The target is a staphylococcal transcriptional regulator, a SarA/SarZ/Rot-like helix-turn-helix domain-containing protein.

Target sequence: MQSPMTQTSESIFYYELHRKQLLNQVKKHYDLKLNDLLFLKHLLACDSTCIPLYQVKRNLTFSLMEVHKSLTTLTDQRIIGKKRSNEDERKVFITLTEEQIEKIKQLLNEFEVLQQNVLQGMN

Starting minibinder sequence: SLAARIAFLVLSSLDYFLLMHRVIRAARRARRDPGGRAELAAAQRELARYTDRRVARLRREARQ

Folding the sequences together gives this model.
């Protein structure tokens, strides 16, 4: 019987060997980083078309710099929108149109295909 | 190996990362607030359920 430690060590090495390949493919195909995909996945889970940025900051363990970088990248690519509160311009809200939501869903499905492709390249 | 391939698919999934973020958040809260221990336990259970279901599904698919 193979010990759990041996299986865990094998899985960690396998992951480390292929993590860079996965991240490189995401950058190549989408010009995005993993954090950007996590940002988008979280937004879909909120099940809302208007999400306060502070909610994203509280729900993800990203640094402030990482949150702002993803916000900028995703807004510049028009994958998401943003607006400021009329009452307090320091408060930022992320906005999603129906078209943007469907495009994000498609993008996240394509990421899952990319995971499988990385495994096939290992054969 | 099959085990390593399954681990890669689970550990590189966006759902796994989000569930881990929930666990980390709940752990930080539990250190400050006793009421947060229930949230931590719930987050840990959900991560375990996701992982177990995903691993079992992938093993079944590999046998077919």
């Amino acid at each position: 019987m193979q010990s759990p430690m041996t299986q865990t060590s094998e899985s960690i090495f396998y992951y480390e060997l292929h993590r860079k390949q996965l991240l490189n493919q995401v950058k190549k195909h989408y010009d995005l980083k993993l954090n950007d995909l996590l940002f988008l996945k979280h937004l879909l889970a909120c099940d809302s078309t208007c999400i306060p940025l502070y909610q994203v900051k509280r729900n993800l363990t990203f640094s402030l710099m990482e949150v702002h970088k993803s916000l900028t990248t995703l807004t510049d690519q028009r994958i998401i929108g943003k607006k400021r509160s009329n009452e307090d311009e320091r408060k930022v809200f992320i906005t999603l149109t129906e078209e943007q939501i469907e495009k994000i869903k498609q993008l996240l499905n394509e990421f899952e295909v990319l995971q499988q492709n990385v495994l096939q390249g290992m054969n | 190996s099959l085990a390593a391939r399954i681990a890669f698919l689970v550990l590189s999934s966006l759902d796994y990362f989000l569930l881990m973020h929930r666990v980390i958040r709940a752990a930080r809260r539990a250190r400050r607030d006793p009421g947060g221990r229930a949230e931590l336990a719930a987050a840990q259970r959900e991560l375990a359920r996701y992982t177990d279901r995903r691993v079992a599904r992938l093993r079944r698919e590999a046998r077919q």

All structures and outcomes here are computed rather than measured, so every effect on binding is a prediction.

## Variant 1

What does A4H/R5E do to the starting design?

The calculation finds it about neutral. In binder helix 1, His4 lies against target Glu10 and Tyr14, as Ala4 does. Binder Arg5 touches target Tyr14 and hydrogen-bonds to Asn123, whereas Glu5 meets target Leu119. Binder Ser1 also loses its hydrogen bond to target Glu10. The starting design remains the parent, the best so far and the base for the next swaps.

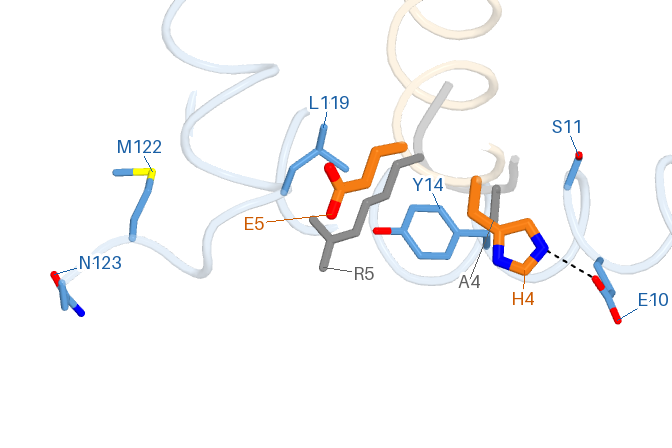
A4H/R5E near target Glu10, Tyr14, Leu119 and Asn123, with old side chains gray, new ones orange and target residues blue. The close-ups each come from a single predicted structure, whose polar contacts are dashed; the text goes by what most predictions agree on, which may be fewer bonds.

## Variant 2

How does the single swap A4P fare?

It is predicted to be severely damaging. Binder Ala4 rests against target Glu10 and Tyr14, but with proline there, no reliable complex emerges. Proline lacks the backbone NH used in helical hydrogen bonds and may distort the start of helix 1.

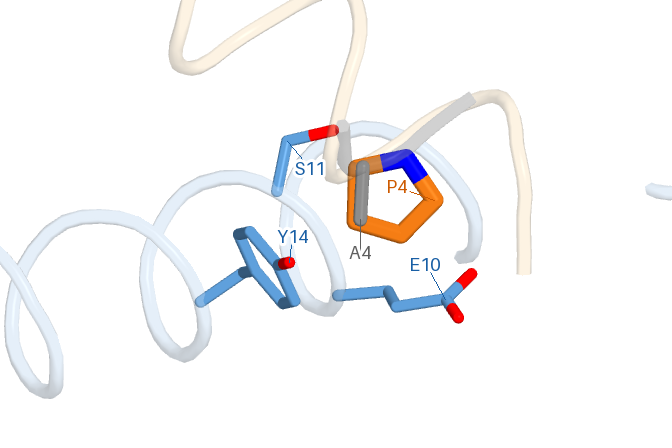
A4P laid onto the parent's pose, beside target Glu10, Ser11 and Tyr14.

## Variant 3

What follows from combining L9M/L14E/R25M?

A large loss is predicted, and the binder's placement becomes uncertain. In the parent, Leu9 contacts target Gln115, Gln116 and Leu119, while Arg25 hydrogen-bonds to the backbone of target Asn59. Binder Leu14, in helix 2, nestles among target Leu37, Leu38, Lys41 and Phe111. A carboxylate in that mostly nonpolar site is probably costly, though no swap is tested alone.

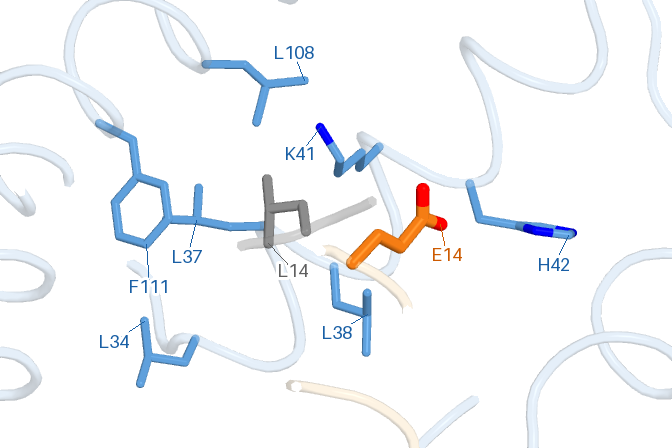
L14E among target Leu37, Leu38, Lys41 and Phe111.

## Variant 4

Is L9E/D15S expected to help or hurt?

It is expected to hurt badly, leaving no dependable pose. Binder Glu9 puts a charge where leucine covers target Leu119, and Ser15 cannot replace the salt bridge from binder Asp15 to target Lys41. Either change could be responsible.

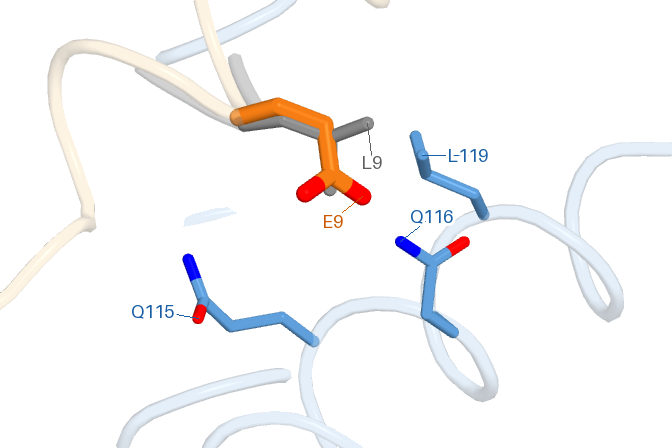
L9E overlaid on the parent's pose, with target Gln115, Gln116 and Leu119.

## Variant 5

How does F17H/A41E compare with the parent?

The pair is computed to be favorable, and both swaps enter the new parent. In binder helix 2, His17 keeps phenylalanine's contacts with target Leu34 and Leu38 using a smaller, more polar ring. Binder position 41, in helix 3, has no lasting target contact before or after. Some interactions disappear, including the hydrogen bond from binder Arg25 to target Asn59, so the contacts do not explain the gain.

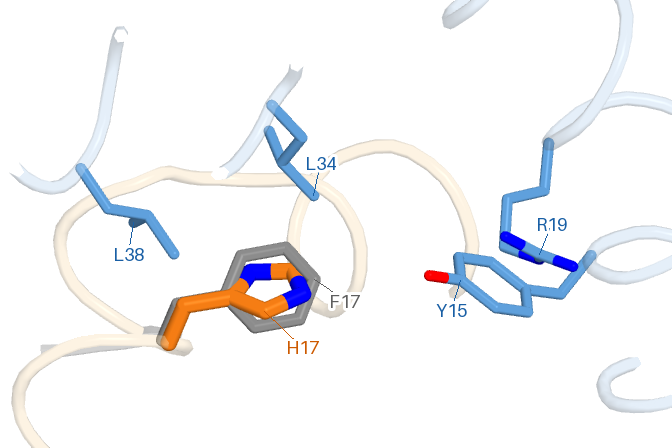
F17H with target Tyr15, Arg19, Leu34 and Leu38.

## Variant 6

What is the effect of F8L alone?

The calculation strongly disfavors it. Binder Phe8 reaches from helix 1 into a site lined by target Tyr14, Tyr15, His18, Leu22, Gln115, Val118 and Leu119. With leucine, the binder cannot be placed with confidence. Being hydrophobic seems insufficient here: the site probably needs the size and flat face of the ring.

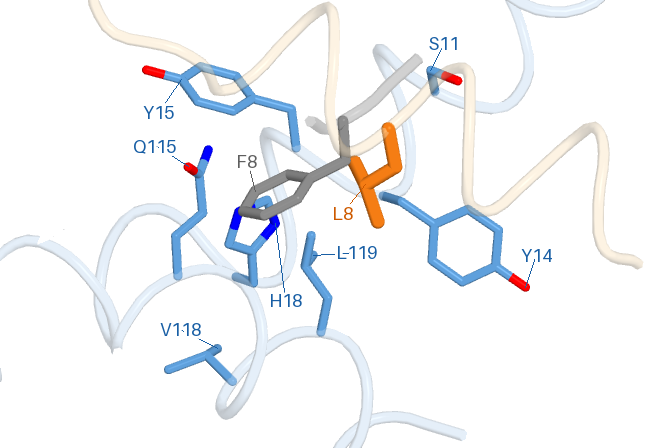
F8L amid target Tyr14, Tyr15, His18, Val118 and Leu119.

## Variant 7

Where does A3K/S13A leave the design?

The result is a large predicted loss, with no trustworthy binding geometry. In the parent, Ala3 only grazes target Ser11, and Ser13 only grazes target Gln115, so contacts explain little. Binder Ser13 links helices 1 and 2 and may help set their arrangement, but the added lysine could also matter.

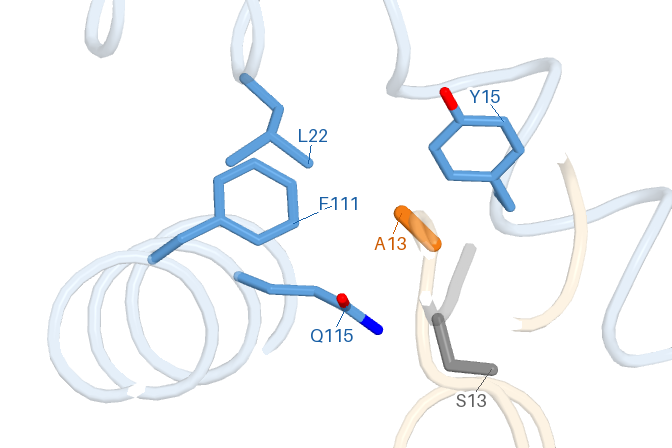
S13A near target Tyr15, Leu22, Phe111 and Gln115.

## Variant 8

What happens with L9A/L11F?

This variant is computed to be unfavorable. Binder Leu9 packs against target Gln115 and Leu119 and makes a backbone hydrogen bond to Gln115, while Ala9 hardly reaches either. Binder Phe11 keeps leucine's contact with target Tyr15 and adds a backbone hydrogen bond to it, but binder Arg5 leaves target Tyr14. The lost packing plausibly outweighs the new bond.

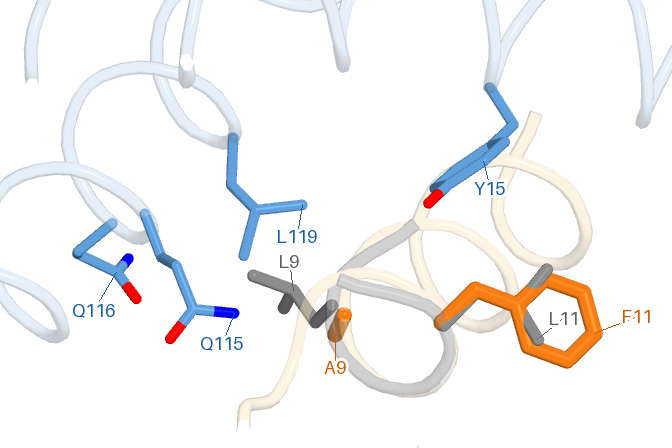
L9A/L11F with target Tyr15, Gln115, Gln116 and Leu119.

## Variant 9

How does the calculation judge R5E/M20Q/H21I?

It strongly favors the set, which becomes the parent. Binder Glu5 touches target Tyr14 and Leu119, as Arg5 does in the outgoing parent, and binder position 20 stays without steady contact. Binder His21 contacts target Leu60, Thr61 and Phe62 and hydrogen-bonds to Thr61; Ile21 keeps only Leu60. Elsewhere, binder Leu9 regains target Gln116, and binder Arg25 replaces Ile24 against target Thr61. A nonpolar partner may suit target Leu60, but no single swap can take the credit.

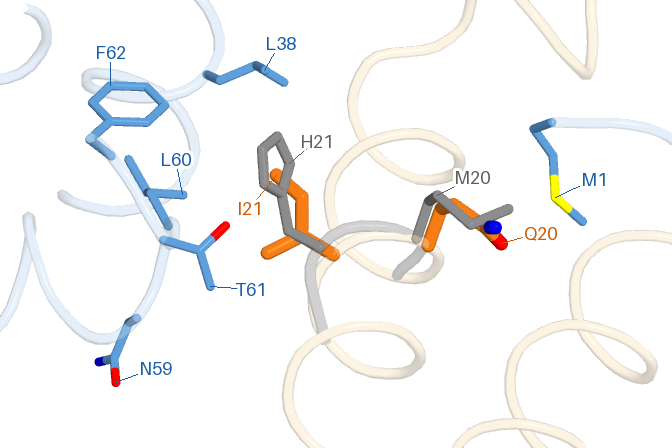
M20Q/H21I near target Asn59, Leu60, Thr61 and Phe62.

## Variant 10

What does A3S/S13Y bring?

It is predicted to be highly damaging, and no convincing complex forms. The parent's Ala3 has no steady target contact, and its Ser13 merely brushes target Gln115. Both alanine and tyrosine at binder position 13 accompany large losses, suggesting that the loop depends on serine, although both variants also alter position 3.

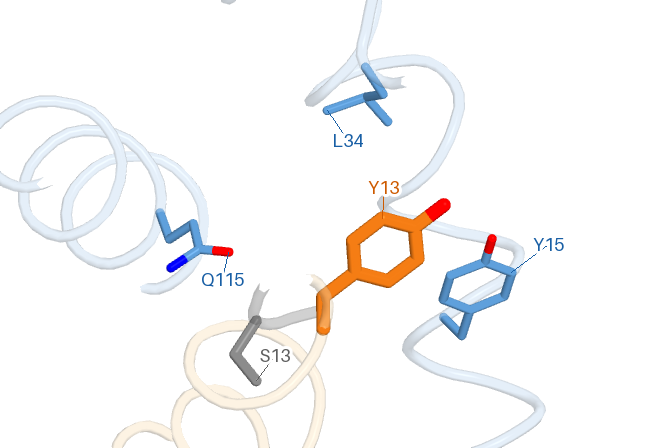
S13Y beside target Tyr15, Leu34 and Gln115.

## Variant 11

Which way does S12R/R25Y/L47Q move the prediction?

The combination is computed to be very unfavorable, with the pose left unresolved. In the parent, Ser12 hydrogen-bonds to target Gln115, Arg25 lies on target Asn59 and Thr61 near the like-charged Arg58, and Leu47 skims target Met1. Any relief of that repulsion evidently falls short. Within the binder, Arg12 may be too bulky, or Gln47 may weaken the packing of helix 3.

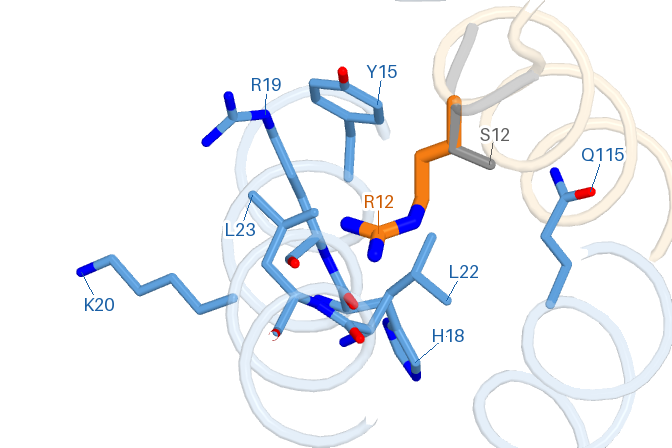
S12R laid onto the parent's pose, near target Tyr15, His18, Arg19, Leu22 and Gln115.

## Variant 12

What comes of Y16F/Q20L/Y50F?

These swaps are expected to hurt. None of the positions, in binder helices 2 and 3, holds a steady target contact before or after. Binder His17 nevertheless loses target Leu34, while binder Ile21 gains target Thr61. Each swap removes a polar group, perhaps altering how the helices settle, but the contacts give no clear cause.

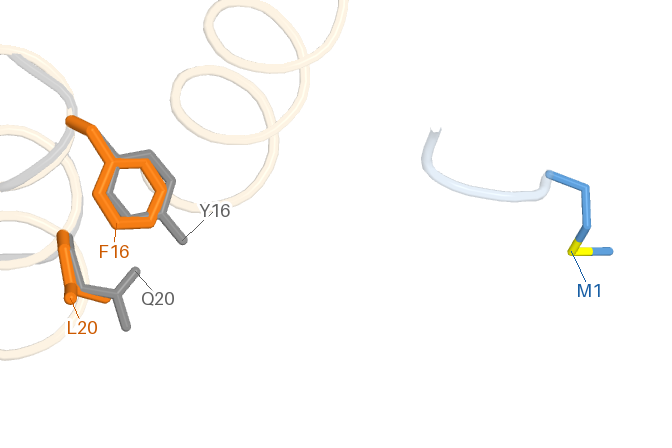
Y16F/Q20L shown with target Met1.

## Variant 13

How does the design respond to S1T/L18R?

A large loss is predicted, and the binder shifts on the target. Its Thr1 gives up serine's faint contact with target Glu10. Binder Leu18 lies against target Leu38 and Lys41, but Arg18 keeps only Leu38, perhaps because the lysine repels it. Binder His17 gains a hydrogen bond to target Asn35, yet binder Leu9 loses its packing against target Gln115 and Gln116, and binder Leu14 trades target Leu38 for Leu34.

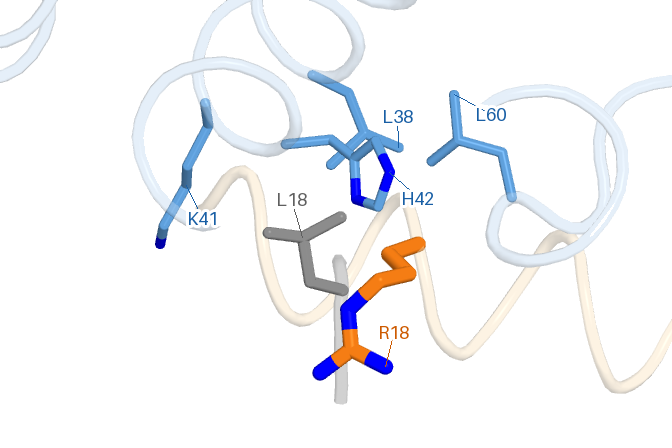
L18R with target Leu38, Lys41, His42 and Leu60.

## Variant 14

What is the verdict on L14E/L18Y?

The pair is heavily disfavored by the calculation and yields no credible pose. Both binder leucines contact target Leu38 and Lys41 in the parent. Glutamate again accompanies a large loss, as in variant 3, suggesting that the nearby lysine cannot offset burying a charge. The bulk of binder Tyr18 may contribute too.

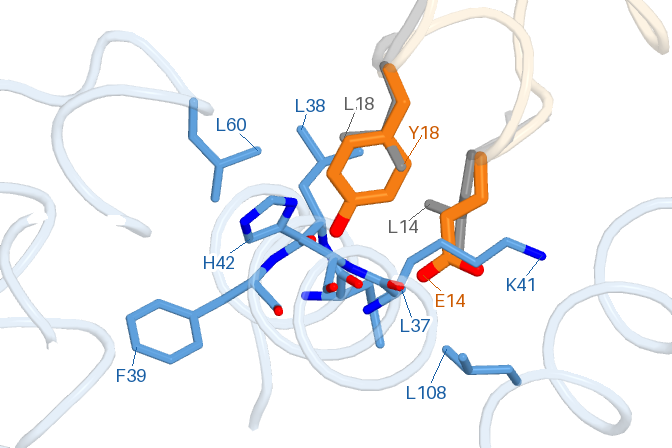
L14E/L18Y overlaid on the parent's pose, among target Leu37, Leu38, Lys41 and His42.

## Variant 15

What does A4L do by itself?

It is predicted to be advantageous and is carried into the parent. Binder Ala4 touches only target Tyr14, while Leu4 also reaches target Ser11. Leucine probably helps by adding nonpolar packing while suiting a helix. Size alone may not suffice, since histidine here, paired with R5E, gives no predicted gain.

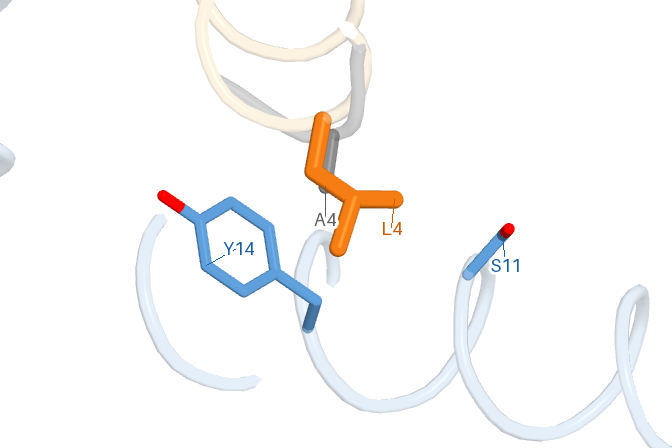
A4L beside target Ser11 and Tyr14.

## Variant 16

How does D15E turn out?

It is computed to be strongly unfavorable. Binder Glu15 preserves aspartate's salt bridge to target Lys41 and adds packing against it, but also comes close to the negative charge of target Glu112. Binder His17 loses target Leu34 as well. The extra methylene probably carries the carboxylate into repulsion, which a new hydrogen bond from binder Arg25 to the backbone of target Arg58 does not repay.

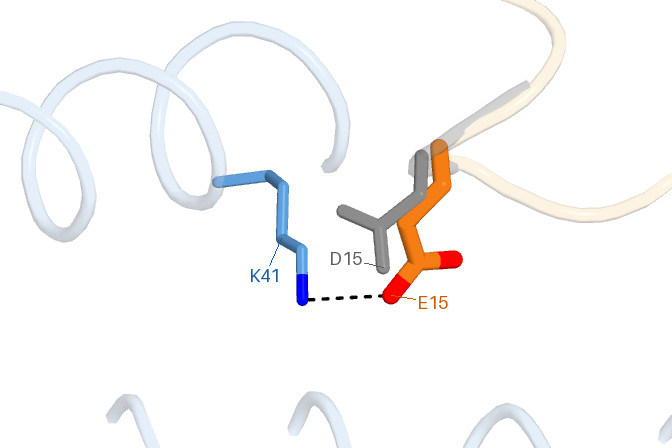
D15E next to target Lys41.

## Variant 17

What results from S12T/S13Y/I21W?

The set is expected to hurt greatly, and its position on the target is uncertain. In the parent, Ser12 hydrogen-bonds to target Gln115, Ser13 lightly touches that residue, and Ile21 rests on target Leu60. Every swap adds bulk, so crowding or a distorted loop is plausible, but their effects cannot be separated.

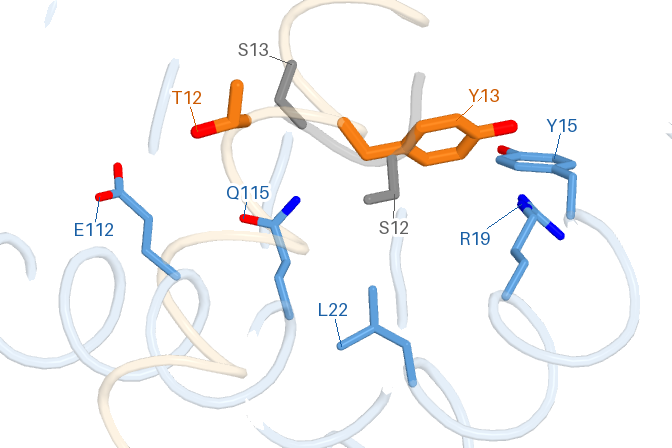
S12T/S13Y laid onto the parent's pose, near target Tyr15, Arg19, Leu22 and Gln115.

## What the predictions favor

The best design overall is variant 15, which carries A4L/R5E/F17H/M20Q/H21I/A41E. It shows a large predicted gain over the start and a confidently modeled interface.

Final sequence: SLALEIAFLVLSSLDYHLLQIRVIRAARRARRDPGGRAELEAAQRELARYTDRRVARLRREARQ

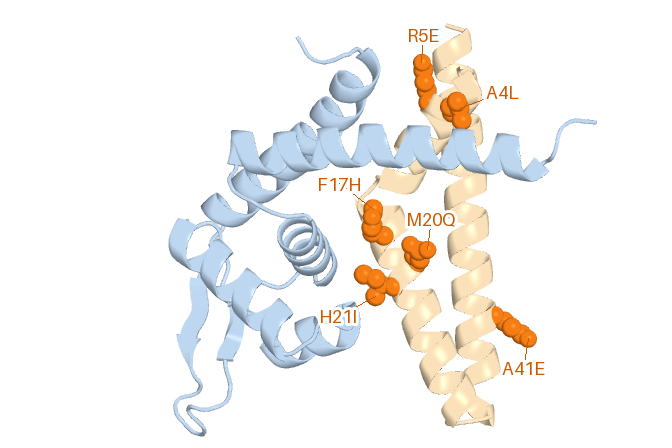
The whole final complex, with the target pale blue, the binder pale orange and side chains that differ from the start as orange spheres.

The predictions favor a mostly nonpolar face spread over two binder helices. In helix 1, aromatic Phe8 fills the site around target Tyr15, His18, Leu22 and Val118. Leucines flank it: position 4 against target Ser11 and Tyr14, position 9 against target Gln115, Gln116 and Leu119, and position 11 against target Tyr15. In helix 2, Leu14 and Leu18 cover the patch around target Leu38 and Lys41. Binder His17 on target Leu34 and Leu38, and binder Ile21 on target Leu60, are favored only as parts of combined swaps.

The favored polar partners are short: binder Ser12 for target Gln115, and binder Asp15 for target Lys41. Single swaps in the binder argue against proline at 4, leucine at 8 and glutamate at 15. With less certainty, combined swaps argue against charges at 9, 14 or 18, shrinking Leu9, enlarging Ser12 and replacing the loop's Ser13.